The binder covers a mostly helical face of an anti-sigma factor antagonist from Tindallia, where hydrophobic side chains lie among small polar residues and a few charged ones. Every structure and binding effect described here is inferred by computation, not observed in an experiment.

Target: MNYEIQNGVLTFKFQYNPTASNINEFLKYMYQIIDTKEIYDEVVMDFSEVQYVDSTGITFLIGIYRYLSKMKKSFRIINARKEIVDLFEIVNMTNLFQVNY

Starting antibody Fv: VH: EVQLVESGGGLVQPGGSLRLSCAASGFTISNYEMHWVRQAPGKGLEWVASISVLFRLDYYADSVKGRFTISADTSKNTAYLQMNSLRAEDTAVYYCARTAGALSLDRYLGYWGQGTLVTVSS VL: DIQMTQSPSSLSASVGDRVTITCRASQSIGNYLAWYQQKPGKAPKLLIYSASTLQSGVPSRFSGSRSGTDFTLTISSLQPEDFATYYCQQGYILNGGIFTFGQGTKVEIK

Structure prediction before any mutation:
């Protein structure tokens, strides 16, 4: 997982699918970066290399969204494939934050 | 074997403070949501607070917000409920409970302790 | 906040009767509803989660169903050990992180 902060946006690019096998490592890495002293108002997750998300992956994303909301930061997903966007709509995640193709 | 053992209940005066402990065994508390649920004598279940160490999230019922604090000590595998500014209506059996899974859309309490009684009386 | 309205508050039934308890959510919670049984002096016990999934070790006479925001717990043939108070609960993660219990239904055996 790579990140950048540019123009007030912290972007994470996922190189692996977020699943039960890697979620704890993702959380540790992301929280170290989220708690950085650099200034940003939005977190974006780039799903261009993500092919699927299991139920653990879904709750991971919701958990990050909830934490960022408490920190007064916005959250969205970009470059998600159609199957993933459809899944997020079925489980009503798109009511919480934007998920874009 | 999953076990949750509450302690720290007792008699306390209104305005006083008390700290409840929930000692967990058979699992690592940082991988689950830990909850406090209370039941006043002759009344129903009332959710009080929850903590997710993994997500750095805590939540509170409106009735206790600002007075109660949930926390966890992962080195002792123990969750706590710090109760300040206690009122008579806080009199209840306090249960510690854990979700049945690590992370899910459906959050339900598969494991419960035996409860500890808190009595707030003059 | 999501409110869970449970009915009836109490009921009496005979051994062998079919018993139905309902719980209504004030807004959509999907299938994310749990049912608990509590006997006097004991901690609650999980019966059903995800509206209709039976917890391991729970007798098959218990079942759950959903129609929209209305949820039903059914005991197909009431047994003497089913004397208890039953609670519904929502903890749907998309609804702001809080849990809500119904007020409970006391089932008495005639």

H: and L: mark the binder's heavy and light chains, and residues without a prefix belong to the target. Numbering is sequential along each chain. The binder starts out making contact through CDR-H2 (around H:Phe55), CDR-H3 (around H:Leu103) and CDR-L3 (around L:Leu94). Each candidate is made from the best design so far and compared with it.

The first candidate is H:Phe55Ser. The phenylalanine rests against Leu27, Phe60 and Gly63 and has a backbone hydrogen bond with Tyr31. The result is a far poorer predicted binder and is dropped. It cannot be placed reliably on the target, probably because serine is too small and polar to fill the space beside Gly63.

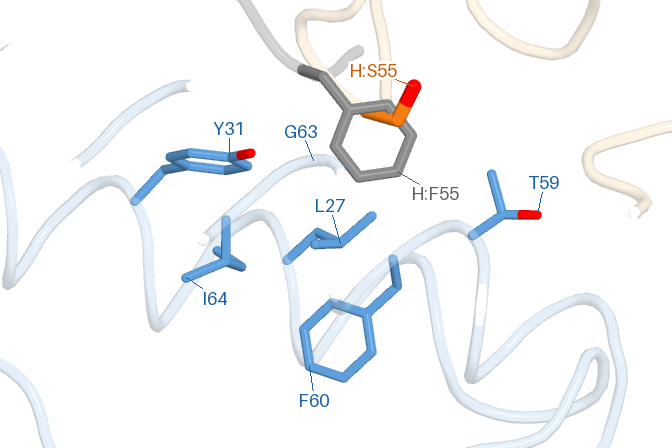
H:Phe55Ser near Leu27, Tyr31, Phe60 and Gly63, with the old side chain gray, the new one orange and the target's residues blue. Dashes in these pictures mark polar contacts in a single prediction; the text follows the consensus of the predictions, so the two can differ.

H:Leu103Ile/L:Asn95Arg changes a leucine touching Ile23 and Thr59 and an asparagine that grazes Arg66. The prediction is about level, and neither edit is kept. Isoleucine contacts Thr56 and Thr59, apparently trading one contact for another, while arginine stays at the fringe of Arg66.

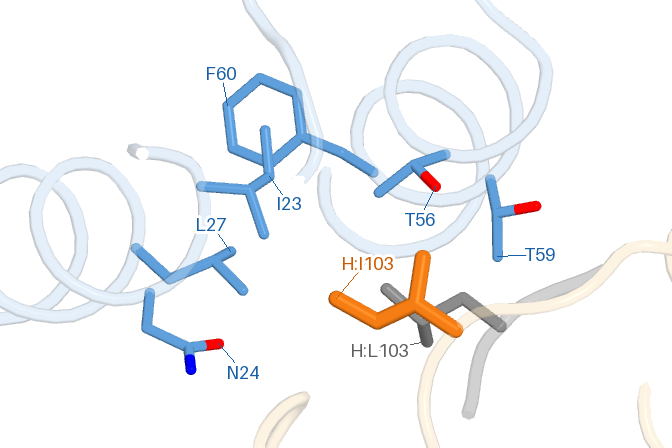
H:Leu103Ile beside Ile23, Thr56 and Thr59.

In H:Ala102Val/L:Gly96Leu, the alanine has no consistent contact and the glycine only brushes Arg66. This candidate comes out ahead in the prediction, and both edits carry forward. Valine just reaches Thr59, and the new leucine lies against Ile62. Elsewhere, H:Arg56 gains a backbone hydrogen bond with Lys70, H:Leu103 shifts its packing from Thr59 to Phe60, and L:Ile93 loses its backbone hydrogen bond with Arg66. Covering Ile62 is a plausible benefit, though neither edit is tested alone.

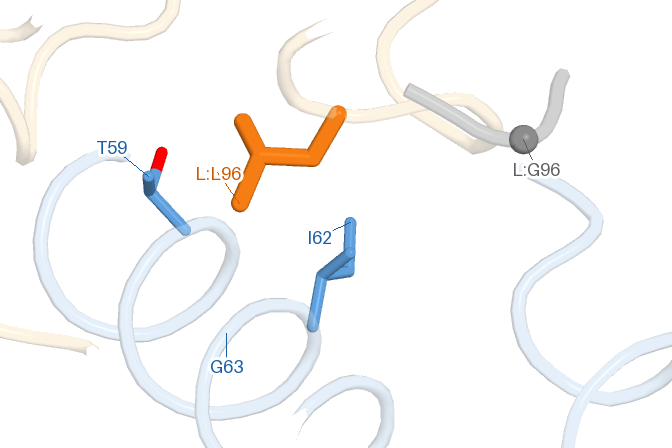
L:Gly96Leu near Thr59, Ile62 and Gly63, with the old binder laid onto the new pose.

H:Phe55Tyr/H:Leu103Ile adds a hydroxyl to the ring on Leu27, Phe60 and Gly63, and reshapes the leucine now touching Ile23, Thr56 and Phe60. The pair falls behind in the prediction and is set aside. Tyrosine keeps the ring's contacts and adds Thr59, but isoleucine retains only Thr56 and loses a backbone hydrogen bond with Thr59. The cost could lie in that thinner packing or in burying the hydroxyl.

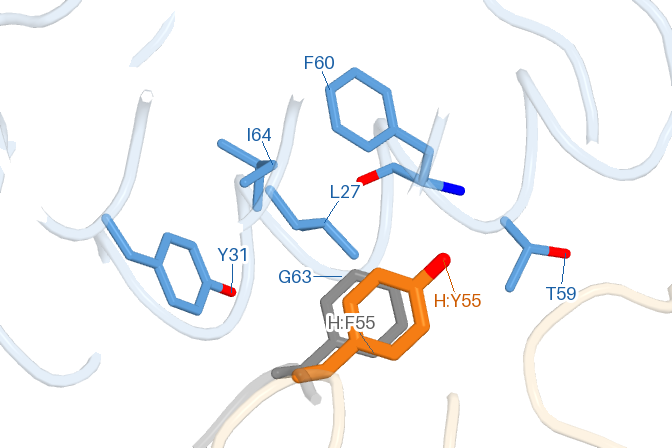
H:Phe55Tyr among Leu27, Tyr31, Thr59, Phe60 and Gly63.

L:Leu96Met replaces the CDR-L3 leucine that sits on Ile62. It gives a better predicted binder, which becomes the best design so far. Methionine holds on to Ile62 and also reaches Thr59 and Gly63. Its longer, unbranched side chain probably follows the helix surface more closely.

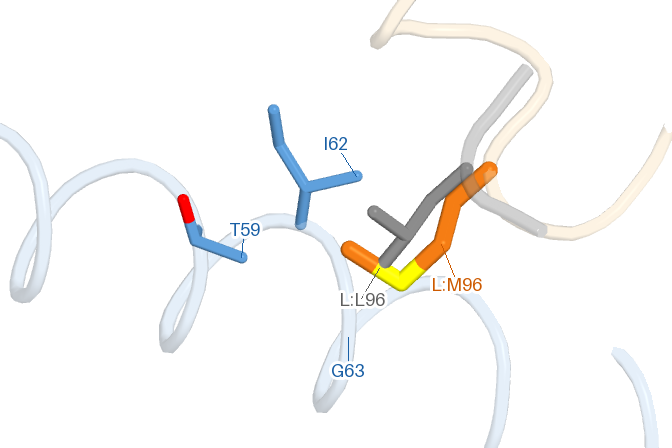
L:Leu96Met alongside Thr59, Ile62 and Gly63.

H:Leu105Pro/L:Met96Val alters a CDR-H3 leucine on Ser55 and the methionine spanning Thr59, Ile62 and Gly63. The prediction puts it far behind, so both edits are discarded. Proline still meets Ser55, but valine reaches only Ile62. H:Phe55 also trades packing against Phe60 for Tyr31, and H:Leu103 loses Thr56. Valine may be too short, and proline may distort its loop.

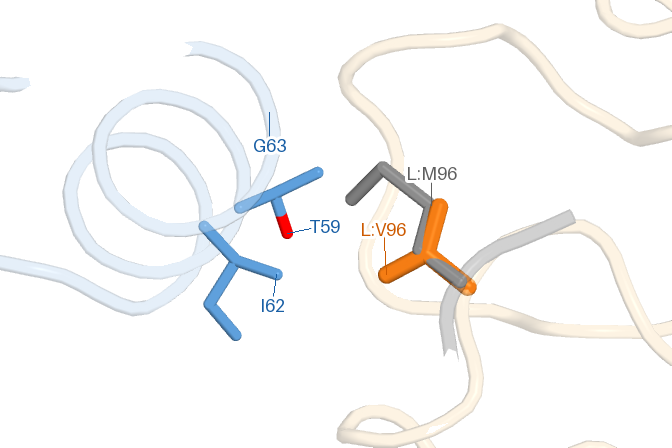
L:Met96Val next to Thr59, Ile62 and Gly63.

Next is H:Leu103Arg/L:Tyr92His. The leucine nestles against Ile23, Thr56 and Phe60, while the tyrosine skims Asn92. This is a much poorer predicted binder and is not kept. No dependable bound arrangement emerges. A charge in a largely nonpolar site is a likely problem, although the histidine may contribute.

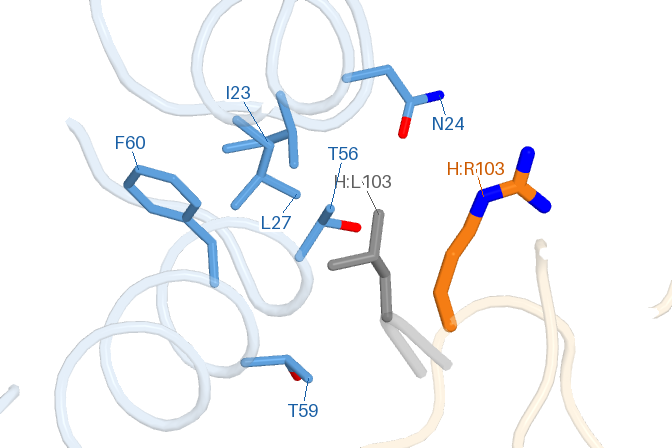
H:Leu103Arg laid onto the earlier pose, near Ile23, Thr56 and Phe60.

H:Leu103Gly changes that leucine alone, taking away the side chain that meets Ile23, Thr56 and Phe60. It comes out far behind in the prediction, and leucine stays. Glycine makes backbone hydrogen bonds with Ser55 and Thr56, but these seem unable to make up for lost hydrophobic packing and a floppier loop.

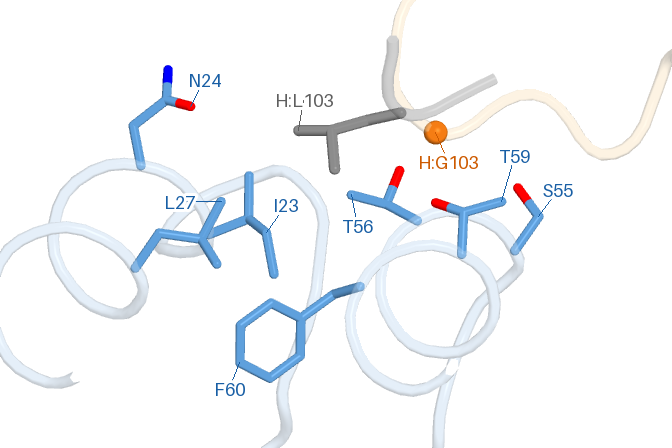
H:Leu103Gly with Ile23, Ser55, Thr56 and Phe60.

H:Phe55Asp/H:Leu105Ser replaces the ring over Leu27, Phe60 and Gly63 along with the leucine on Ser55. A far poorer predicted binder results, and it is dropped. Its position on the target is uncertain. As with H:Phe55Ser, losing the ring could be enough, and aspartate would be costly to bury, but the two edits cannot be separated.

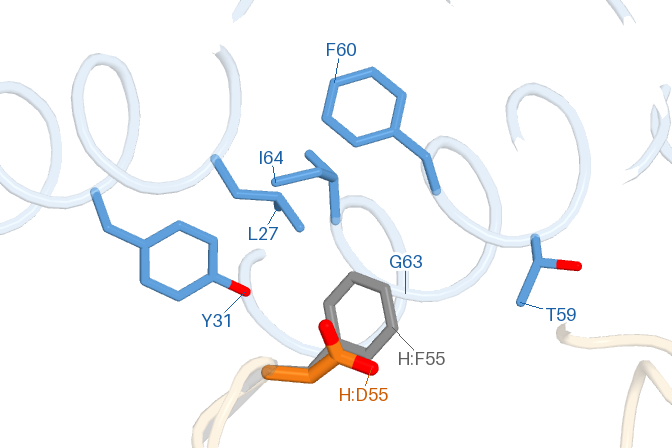
H:Phe55Asp superimposed on the earlier pose, near Leu27, Phe60 and Gly63.

H:Arg56Gln/H:Arg107Asn exchanges two arginines. H:Arg56 lies against Tyr31 and Tyr67, forms a salt bridge with Asp35 and has the backbone hydrogen bond with Lys70, whereas H:Arg107 hardly reaches Thr59. In the prediction this candidate trails by a wide margin, so both arginines remain. Glutamine keeps the tyrosine contacts but neither polar interaction, and asparagine has no stable partner. H:Leu57 picks up Lys70, while L:Met96 loses Thr59. The missing salt bridge is a reasonable suspect.

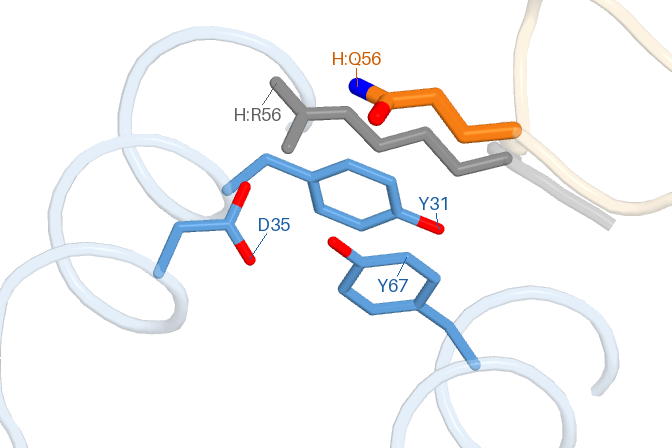
H:Arg56Gln beside Tyr31, Asp35 and Tyr67.

H:Leu54Val/H:Gly110Asp edits a CDR-H2 leucine on Leu27 and a CDR-H3 glycine with no lasting target contact. It is a better predicted binder, and both edits are retained. Valine still touches Leu27, aspartate finds no steady partner on the target, and H:Leu103 loses Phe60. These contacts do not explain the gain.

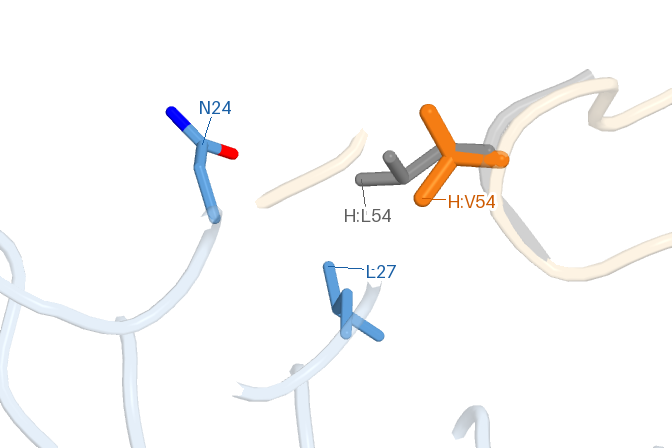
H:Leu54Val near Asn24 and Leu27.

H:Val54Glu/H:Tyr59Arg puts charges in place of the valine on Leu27 and a CDR-H2 tyrosine at the edge of Arg66. It lands far behind in the prediction and is left out. There is no trustworthy model of the complex, but glutamate may suit the nonpolar Leu27 poorly, and arginine may be repelled by Arg66.

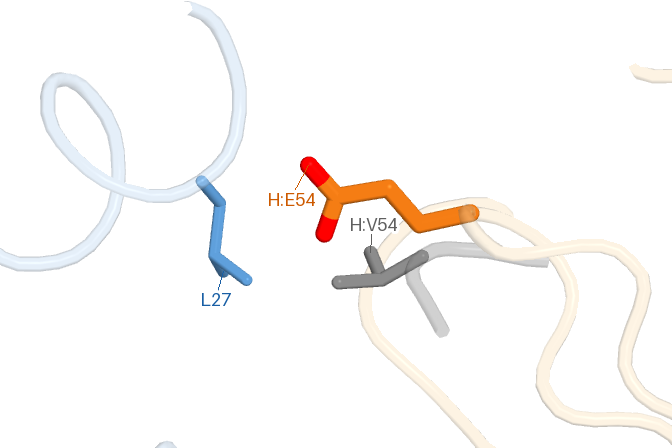
H:Val54Glu laid onto the earlier pose beside Leu27.

L:Leu94Phe enlarges a leucine that contacts the target's Asn92, Met93 and Leu96 and has a backbone hydrogen bond with Arg66. The candidate is a much poorer predicted binder, so leucine is kept. Phenylalanine touches Ile62, Val91, Met93 and Leu96, but gives up Asn92 and the hydrogen bond. The bulkier ring may push the loop out of position.

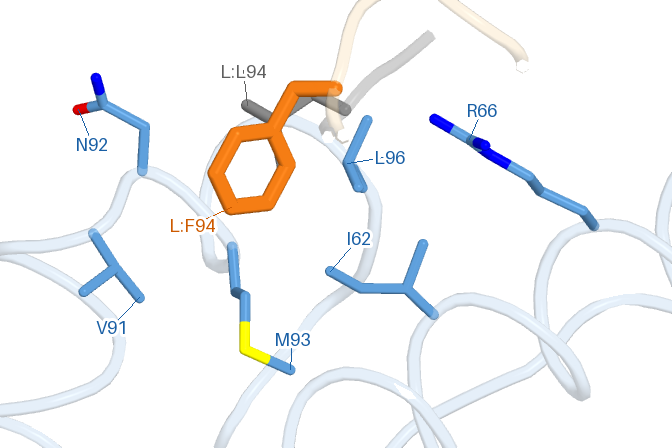
L:Leu94Phe among the target's Ile62, Arg66, Val91, Asn92, Met93 and Leu96.

H:Leu103Trp swaps the leucine that now touches Ile23 and Thr56 and has a backbone hydrogen bond with Thr59. The prediction places it far behind, and it is not adopted. Tryptophan keeps those contacts and adds packing against Leu27, Thr59 and Phe60, and H:Leu105 gains Thr59. However, H:Arg56 loses its bond with Lys70 and L:Met96 loses Gly63, suggesting that the large ring fits at the expense of the other loops.

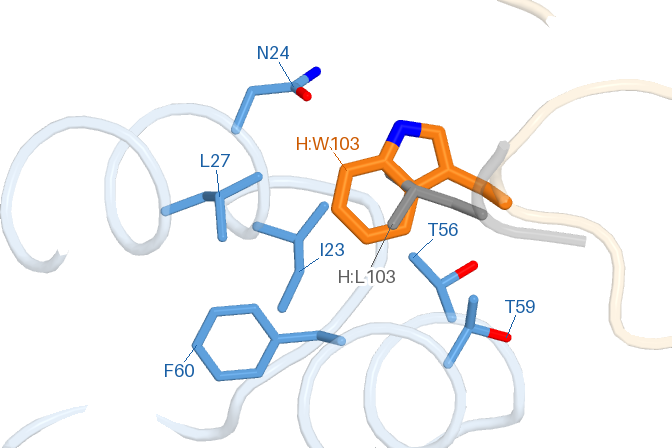
H:Leu103Trp with Ile23, Leu27, Thr56, Thr59 and Phe60.

H:Asp106Leu/L:Met96Ile changes an aspartate without a regular target contact and the methionine across Thr59, Ile62 and Gly63. This makes a far poorer predicted binder, and neither edit stays. The new leucine does not engage the target, and isoleucine reaches only Ile62. H:Leu103 trades Ile23 for Phe60 and H:Leu105 loses Ile58, while L:Leu94 gains Ile62 and L:Asn95 hydrogen bonds to Arg66. As with valine, a shorter, branched side chain seems to lack methionine's reach, though losing the aspartate may also matter.

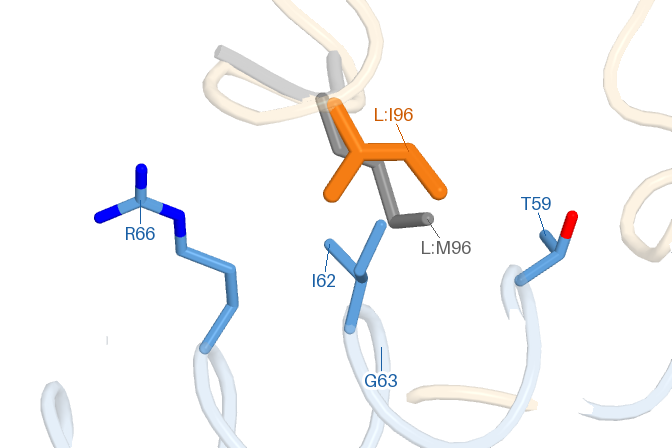
L:Met96Ile near Thr59, Ile62, Gly63 and Arg66.

The best design overall is H:Leu54Val/H:Ala102Val/H:Gly110Asp/L:Gly96Met. It is a far better predicted binder than the starting Fv, and its interface is modelled with confidence.

Final sequence: VH: EVQLVESGGGLVQPGGSLRLSCAASGFTISNYEMHWVRQAPGKGLEWVASISVVFRLDYYADSVKGRFTISADTSKNTAYLQMNSLRAEDTAVYYCARTAGVLSLDRYLDYWGQGTLVTVSS VL: DIQMTQSPSSLSASVGDRVTITCRASQSIGNYLAWYQQKPGKAPKLLIYSASTLQSGVPSRFSGSRSGTDFTLTISSLQPEDFATYYCQQGYILNMGIFTFGQGTKVEIK

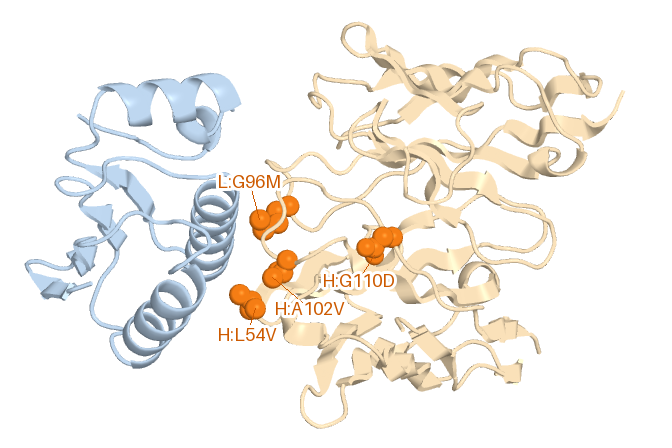
The whole final complex, with the target pale blue, the binder pale orange and the side chains that differ from the start as orange spheres.

For this target, the predictions favor closely fitted hydrophobic side chains from all three loops. That means phenylalanine at H:55 over Leu27, Phe60 and Gly63, leucine at H:103 against Ile23 and Thr56, leucine at L:94 by Met93, and a long, flexible methionine at L:96 along Thr59, Ile62 and Gly63. H:Val54, H:Leu57, H:Leu105 and L:Ile93 complete the packing, while H:Arg56 and H:Asp58 pair with the opposite charges of Asp35 and Lys70. H:Val54, H:Val102 and H:Asp110 each arrive with another edit, so their individual value is unknown.

The predictions argue against a small polar residue at H:55, glycine or tryptophan at H:103, and phenylalanine at L:94. Less directly, paired edits warn against charges at H:54, H:55 or H:103, short branched residues at L:96, and removing the charge at H:56. A side chain that touches more of this surface appears to help only when the surrounding interactions survive.